Researcher: The target is a copper chaperone from Alcaligenaceae: MKFNVTDMTCGHCVKSITEAIHAVAPDALVLCDLSTKLVQVDGEYLPQDIENAIKDAGFHSQAS

The starting nanobody, numbered sequentially, is: EVQLVESGGGLVQPGGSLRLSCAASGFTFSKYYMGWFRQAPGQEREFVAWINSKGDRTYYSDSAKGRFTISRDNAKNTVYLQMNSLKPEDTGVYFCAKLSLTFIIQDEDASWGQGTQVTVSS

Folding the sequences together gives this model.
Amino acid sequence: MKFNVTDMTCGHCVKSITEAIHAVAPDALVLCDLSTKLVQVDGEYLPQDIENAIKDAGFHSQAS
Amino acid sequence: EVQLVESGGGLVQPGGSLRLSCAASGFTFSKYYMGWFRQAPGQEREFVAWINSKGDRTYYSDSAKGRFTISRDNAKNTVYLQMNSLKPEDTGVYFCAKLSLTFIIQDEDASWGQGTQVTVSS
Repeated sequence: MKFNVTDMTCGHCVKSITEAIHAVAPDALVLCDLSTKLVQVDGEYLPQDIENAIKDAGFHSQAS
Repeated sequence: EVQLVESGGGLVQPGGSLRLSCAASGFTFSKYYMGWFRQAPGQEREFVAWINSKGDRTYYSDSAKGRFTISRDNAKNTVYLQMNSLKPEDTGVYFCAKLSLTFIIQDEDASWGQGTQVTVSS
């Protein structure tokens, strides 16, 4: 699953986003690209739960 | 120490094929996702494909989908990228990487190898 996180601008943002994702999806792969603002997540989790975790961390997110 | 050695690059014509290899050591290869990335001159490094630890789940960038196949041989600690129908825009240095649960493409502290050059030119 992919998410556009347009306000993911630095390594600190990535740390916050990935910690939030791993709180609800502890064994998910989270691959971040700061140039495209894309976050890839692999695991048996609902995309809405991942998107809600990103939003609750204070970031904008759109499922791709 | 994690070591990743990419090979199999070269000069090919458009429409050609190459098979890249990445020999891994210094970690339990069968427990980690592996990925392929590429970087053209003057461009940011970009995602190409990843494969899960067992090798039964894969994912491709839009530019790679349908043309490239990632695979792995856990007995040989090696990940492969079969590249078919190559285009000039595929030109660049190709890197493999060990993917921990969090991976940042722009992380210069990640274990990047030297890469292997792929040049697609008519």

Modeller: Binding changes reflect how a structure predictor judges each interface, so structures and outcomes alike are computed, not measured.

Researcher: What does Ile105Met + Gln106His do in the binder's CDR3?

Modeller: Predicted affinity is far lower. Originally, Ile105 rests against target Leu31 and Asp33, while Gln106 hydrogen-bonds to target Asp33 and the Leu34 backbone. The candidate has no reliable placement, so its contacts are unknown.

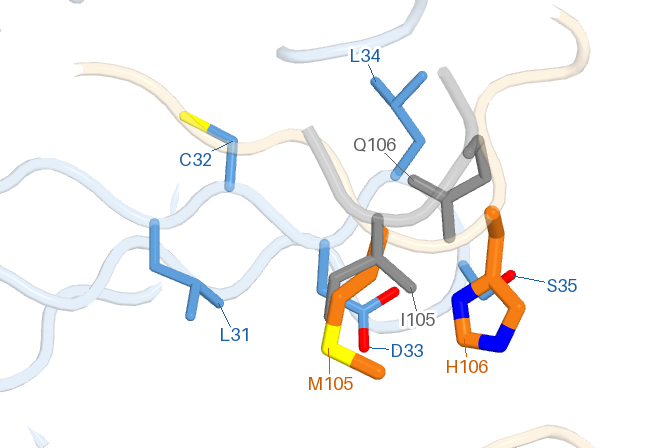
Ile105Met + Gln106His near target Leu31 to Ser35, with old side chains gray, new ones orange and target residues blue. In every panel, a dashed line is a polar contact in that particular model; only those that persist from model to model count as bonds in the text.

Researcher: And Trp50Tyr + Tyr59Leu + Phe103Ser + Ile104Leu?

Modeller: It is predicted to bind much worse, with no dependable pose. In the parent sequence, Trp50 touches target Leu29 and Asp42 and hydrogen-bonds to Gln40, while Tyr59, Phe103 and Ile104 meet target Gln40, Leu31 and Val14, respectively. Shrinking three aromatics may remove too much packing.

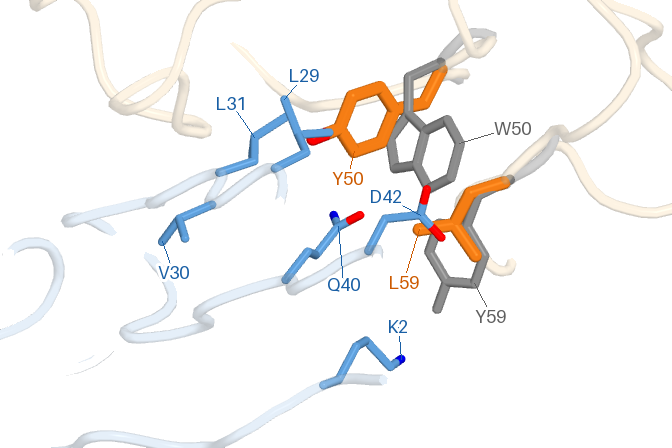
Trp50Tyr + Tyr59Leu, overlaid on the earlier pose, near target Leu29, Gln40 and Asp42.

Researcher: How about Asp56Gly + Ser100Gly + Ile104Asn + Gln106Asn?

Modeller: The modelled interaction gets weaker. Asn104 still touches target Val14, but the shorter Asn106 loses target Asp33 while keeping Leu34. That lost hydrogen bond may matter, as may flexibility from the glycines, which make little or no contact.

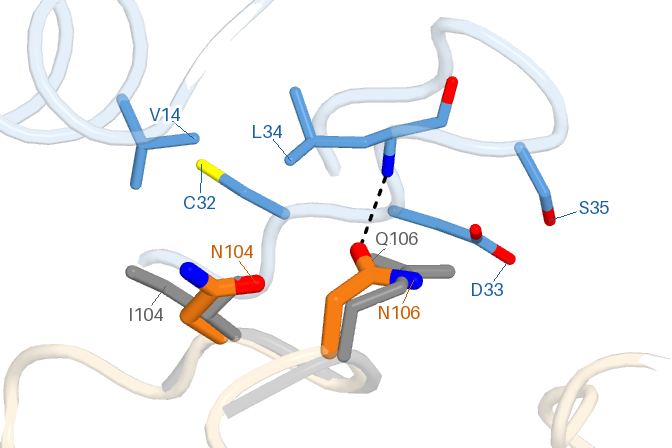
Gln106Asn + Ile104Asn near target Val14, Asp33 and Leu34.

Researcher: What about Thr102Tyr + Ile105Pro?

Modeller: Predicted affinity is lower, and the pose is uncertain. Thr102 normally sits against target Thr18, and the Ile105 backbone hydrogen-bonds with that of target Cys32. Proline lacks an amide hydrogen and could disrupt this pairing, though tyrosine's bulk may contribute.

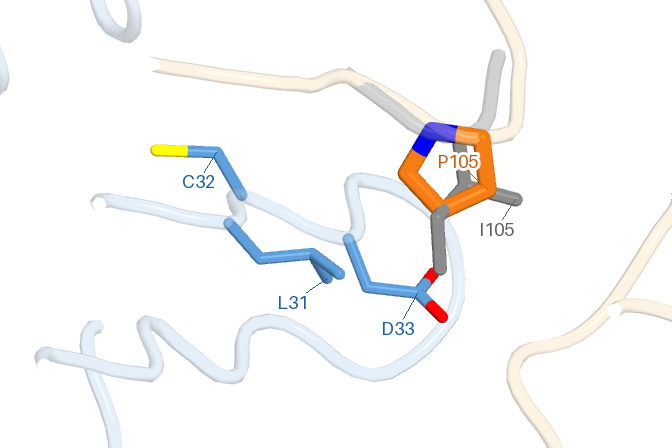
Ile105Pro beside target Leu31, Cys32 and Asp33.

Researcher: And Thr102Ser alone?

Modeller: Predicted binding is about the same, so threonine stays. Serine only grazes target Thr18, while the binder's Leu101 backbone gains a hydrogen bond to target His22, perhaps offsetting the missing methyl group.

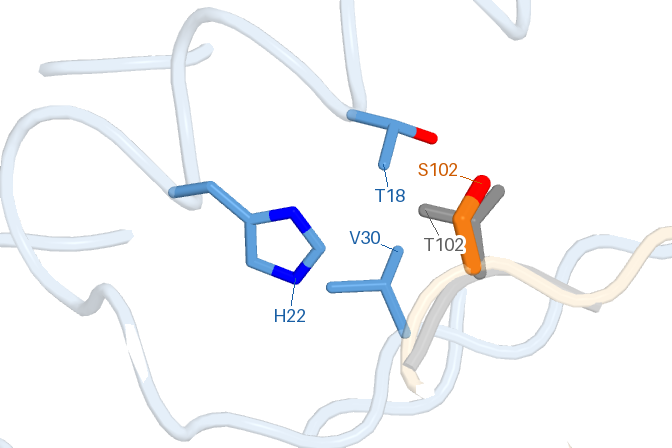
Thr102Ser near target Thr18, His22 and Val30.

Researcher: What happens with Tyr59Gln + Ile104Leu?

Modeller: This candidate is predicted to bind better and becomes the parent sequence. In CDR2, residue 59 trades target Gln40 for Lys2; in CDR3, residue 104 trades target Val14 for Cys32 and Leu34. Leucine's branching may suit that hydrophobic patch, but either mutation could be responsible.

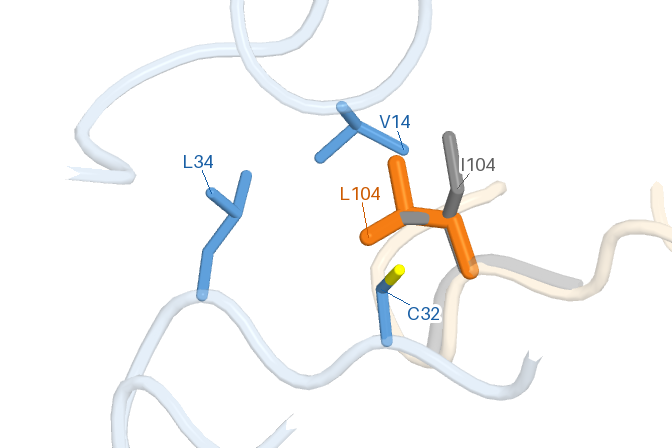
Ile104Leu among target Val14, Cys32 and Leu34.

Researcher: What does Tyr33Thr do in CDR1?

Modeller: It is predicted to diminish binding sharply, leaving no trustworthy pose. Tyr33 lies against target Leu29 and hydrogen-bonds to Asp42. Threonine keeps a hydroxyl but is probably too short to do both jobs.

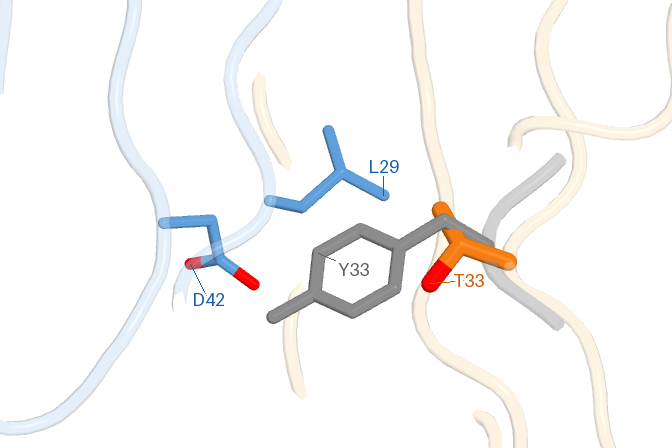
Tyr33Thr beside target Leu29 and Asp42.

Researcher: And Arg57Met in CDR2?

Modeller: The modelled interaction gets far weaker, and the binder cannot be placed reliably. Arg57 forms a salt bridge with target Asp42. Methionine is long but neutral, which suggests the charge matters.

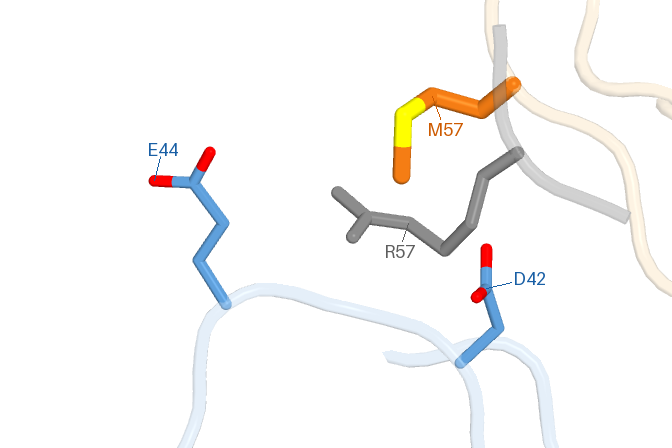
Arg57Met near target Asp42 and Glu44.

Researcher: How does Leu101Phe + Thr102Val fare?

Modeller: It is predicted to bind worse. Phe101 retains the contact with target Asp27 and the backbone bond with Val30, while Val102 keeps target Thr18 and adds His22. These contacts don't explain the decline.

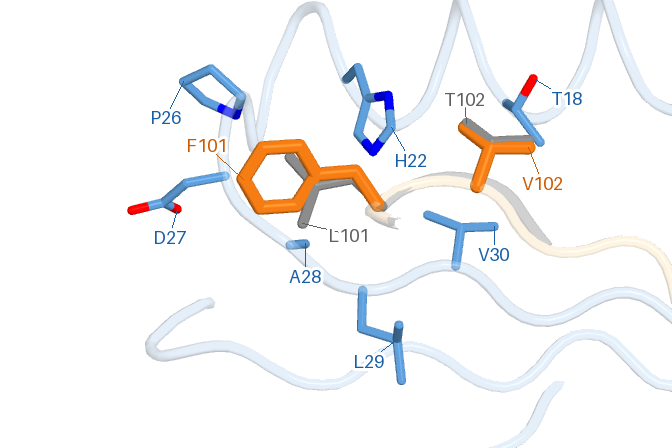
Leu101Phe + Thr102Val near target Thr18, His22, Asp27 and Val30.

Researcher: What about Gln59Tyr + Leu104Ile + Ile105Val + Ala110Gly?

Modeller: Predicted affinity is lower. Tyr59 returns to target Gln40, and Ile104 exchanges target Cys32 for Val14. Val105 keeps isoleucine's contacts, Gly110 has no stable ones, and Gln106 gains a hydrogen bond to target Ser35. Undoing the earlier pair of mutations is a plausible cause.

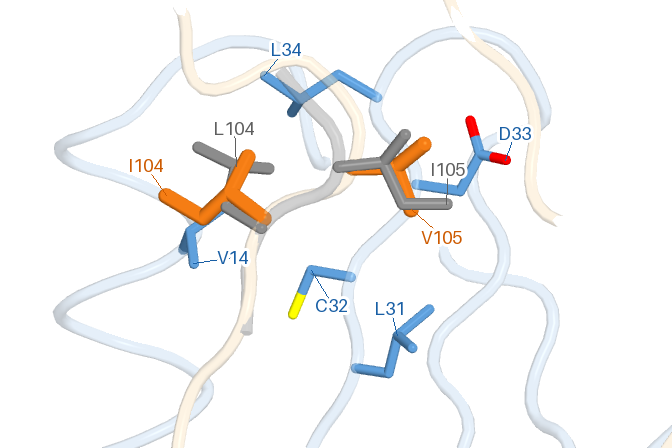
Ile105Val + Leu104Ile near target Val14 and Leu31 to Leu34.

Researcher: And Leu104Ile + Ile105Leu?

Modeller: The modelled interaction is essentially unchanged, so the parent sequence stands. Ile104 touches target Val14 instead of Cys32 and Leu34; Leu105 loses target Leu31 but keeps its backbone bond with Cys32. Both positions seem to tolerate similar aliphatic side chains.

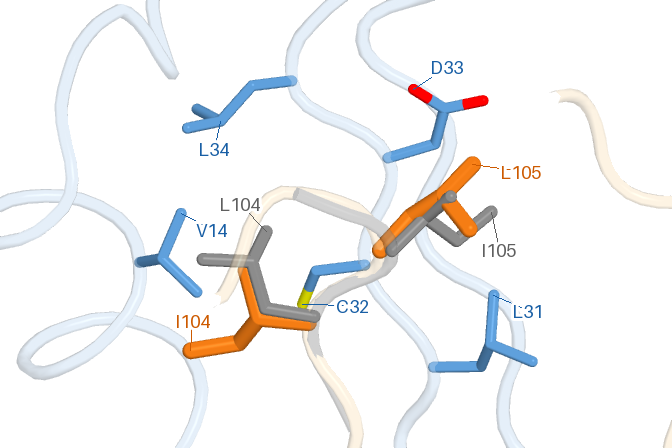
Ile105Leu + Leu104Ile beside target Val14, Leu31 and Cys32.

Researcher: What comes of Lys31Arg + Asp56Ser + Ile105Val + Asp109Asn?

Modeller: Predicted affinity is higher, and all four mutations carry forward. Binder positions 31, 56 and 109 make no lasting contact before or after. Val105 keeps the backbone bond with target Cys32, but both it and framework Phe37 lose target Leu31, while Leu104 gains target Val14. Removing two negative charges might help near an acidic surface, though no mutation is isolated.

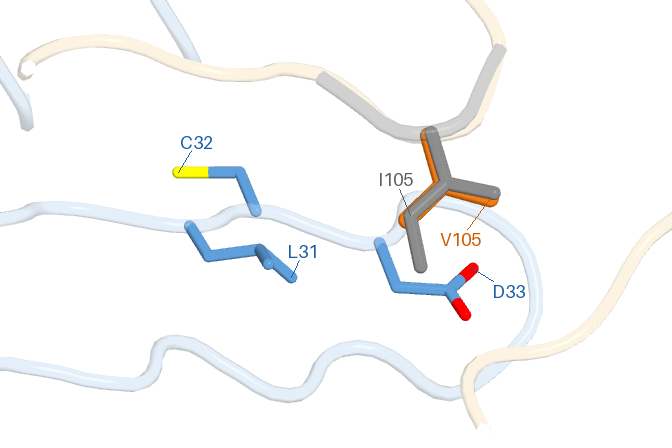
Ile105Val beside target Leu31, Cys32 and Asp33.

Researcher: How about Arg57Gly + Gln59Arg + Phe103Leu + Leu104Trp?

Modeller: This is predicted to bind far worse, without a credible pose. Glycine cannot form the salt bridge to target Asp42, and tryptophan may crowd the target's Val14, Cys32 and Leu34 patch.

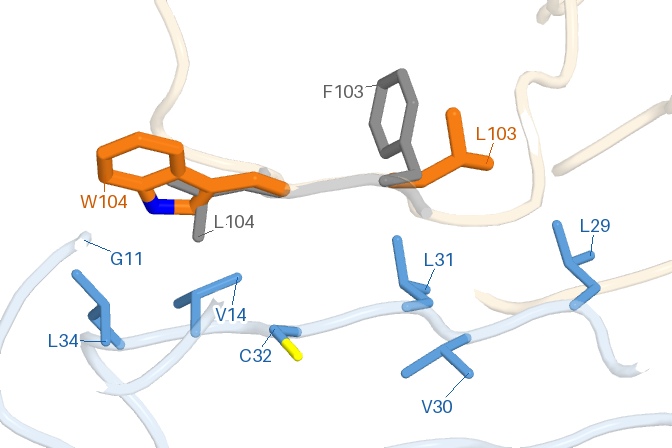
Leu104Trp + Phe103Leu near target Val14, Leu31, Cys32 and Leu34.

Researcher: And Arg57Tyr + Leu101Tyr + Phe103Arg + Leu104Phe?

Modeller: Predicted affinity is much lower, and the placement is unresolved. The charge at binder position 57 disappears, while another arrives where Phe103 meets the target's hydrophobic Leu31. Either could hurt, as could the bulkier residues at 101 and 104.

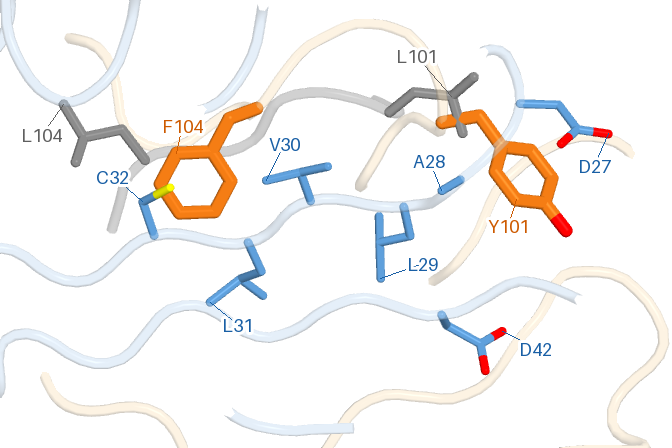
Leu101Tyr + Leu104Phe, overlaid on the earlier pose, near target Asp27 to Cys32.

Researcher: What does Leu104Ser + Val105Arg do?

Modeller: The modelled interaction gets much weaker, with no settled pose. Serine probably gives up leucine's hydrophobic packing against target Val14, Cys32 and Leu34. Arginine could in principle pair with nearby target Asp33, but nothing here indicates a benefit.

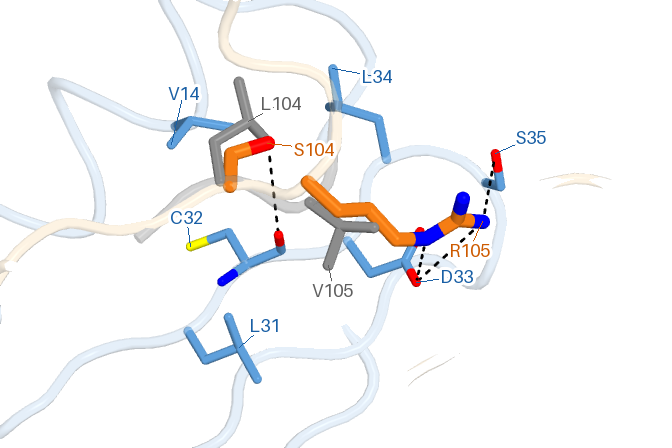
Leu104Ser + Val105Arg near target Val14 and Leu31 to Ser35.

Researcher: And Ser100Thr in CDR3?

Modeller: It is predicted to boost binding and joins the parent sequence. Both residues merely brush target Leu29, so contacts don't account for the gain. Threonine's branching might steady the loop.

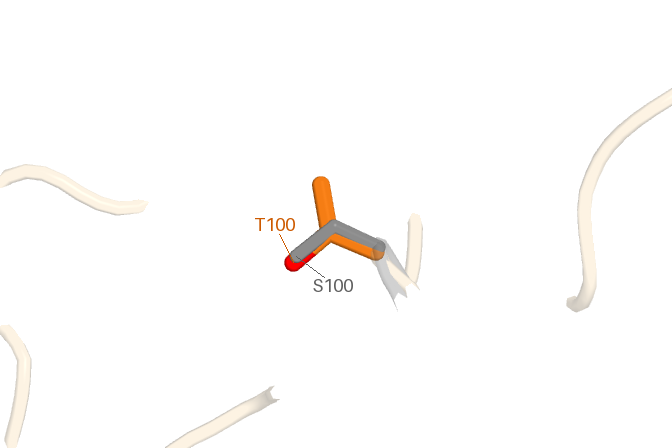
Ser100Thr, with no target residue close enough to draw.

Researcher: What about Tyr33His?

Modeller: Predicted affinity is far lower. Histidine keeps target Leu29 and the hydrogen bond to Asp42, but both it and binder Arg57 lose their packing against Asp42. Trp50 exchanges its hydrogen bond to target Gln40 for extra packing, and Leu101 loses target Asp27. Tyrosine's larger ring may hold this arrangement together.

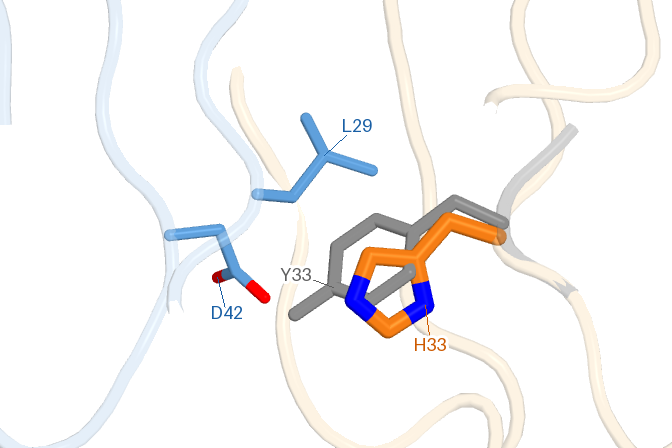
Tyr33His beside target Leu29 and Asp42.

Researcher: How does Arg57Ser + Val105Leu fare?

Modeller: It is predicted to diminish binding greatly. Ser57 offers target Asp42 a hydrogen bond in place of the salt bridge, and Trp50 again loses its bond to target Gln40. Leu105 keeps valine's contacts, so the missing charge is the likelier cause.

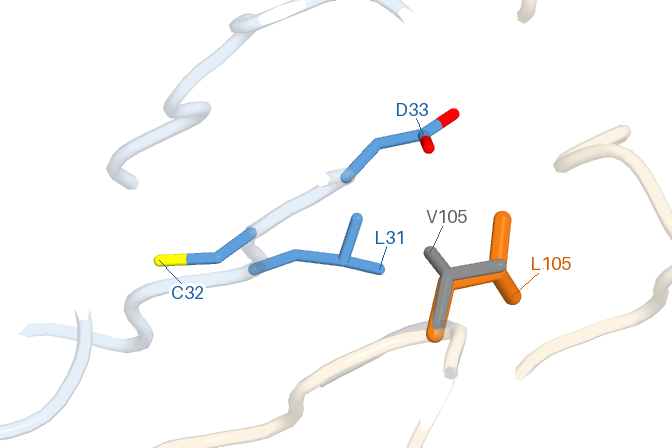
Val105Leu beside target Leu31, Cys32 and Asp33.

Researcher: Which candidate is best overall?

Modeller: The one carrying Lys31Arg + Asp56Ser + Tyr59Gln + Ser100Thr + Ile104Leu + Ile105Val + Asp109Asn, which is confidently placed and predicted to bind far better than the start: EVQLVESGGGLVQPGGSLRLSCAASGFTFSRYYMGWFRQAPGQEREFVAWINSKGSRTQYSDSAKGRFTISRDNAKNTVYLQMNSLKPEDTGVYFCAKLTLTFLVQDENASWGQGTQVTVSS

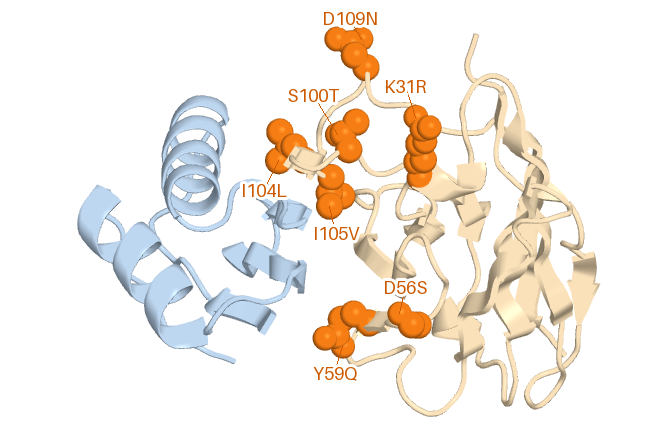
The final complex, target pale blue and binder pale orange, with side chains that differ from the start as orange spheres.

Researcher: What does this target want from a binder?

Modeller: The predictions favor two anchors. Around target Leu29, Gln40 and Asp42, the binder uses large, hydrogen-bonding aromatics at Tyr33 and Trp50, and a positive charge at Arg57. In CDR3, the backbone at 101, 103 and 105 pairs with target Val30 and Cys32. That stretch favors hydrophobic Leu101 and Phe103, modest aliphatic side chains at 104 and 105, and an amide at 106 long enough to reach target Asp33. Threonine is preferred at binder position 100, and possibly glutamine at 59.

The predictions argue against shrinking Tyr33 or neutralizing Arg57. Less certainly, because those mutations come in combinations, they disfavor replacing Phe103 or Gln106, polar or aromatic residues at 104, and proline or arginine at 105.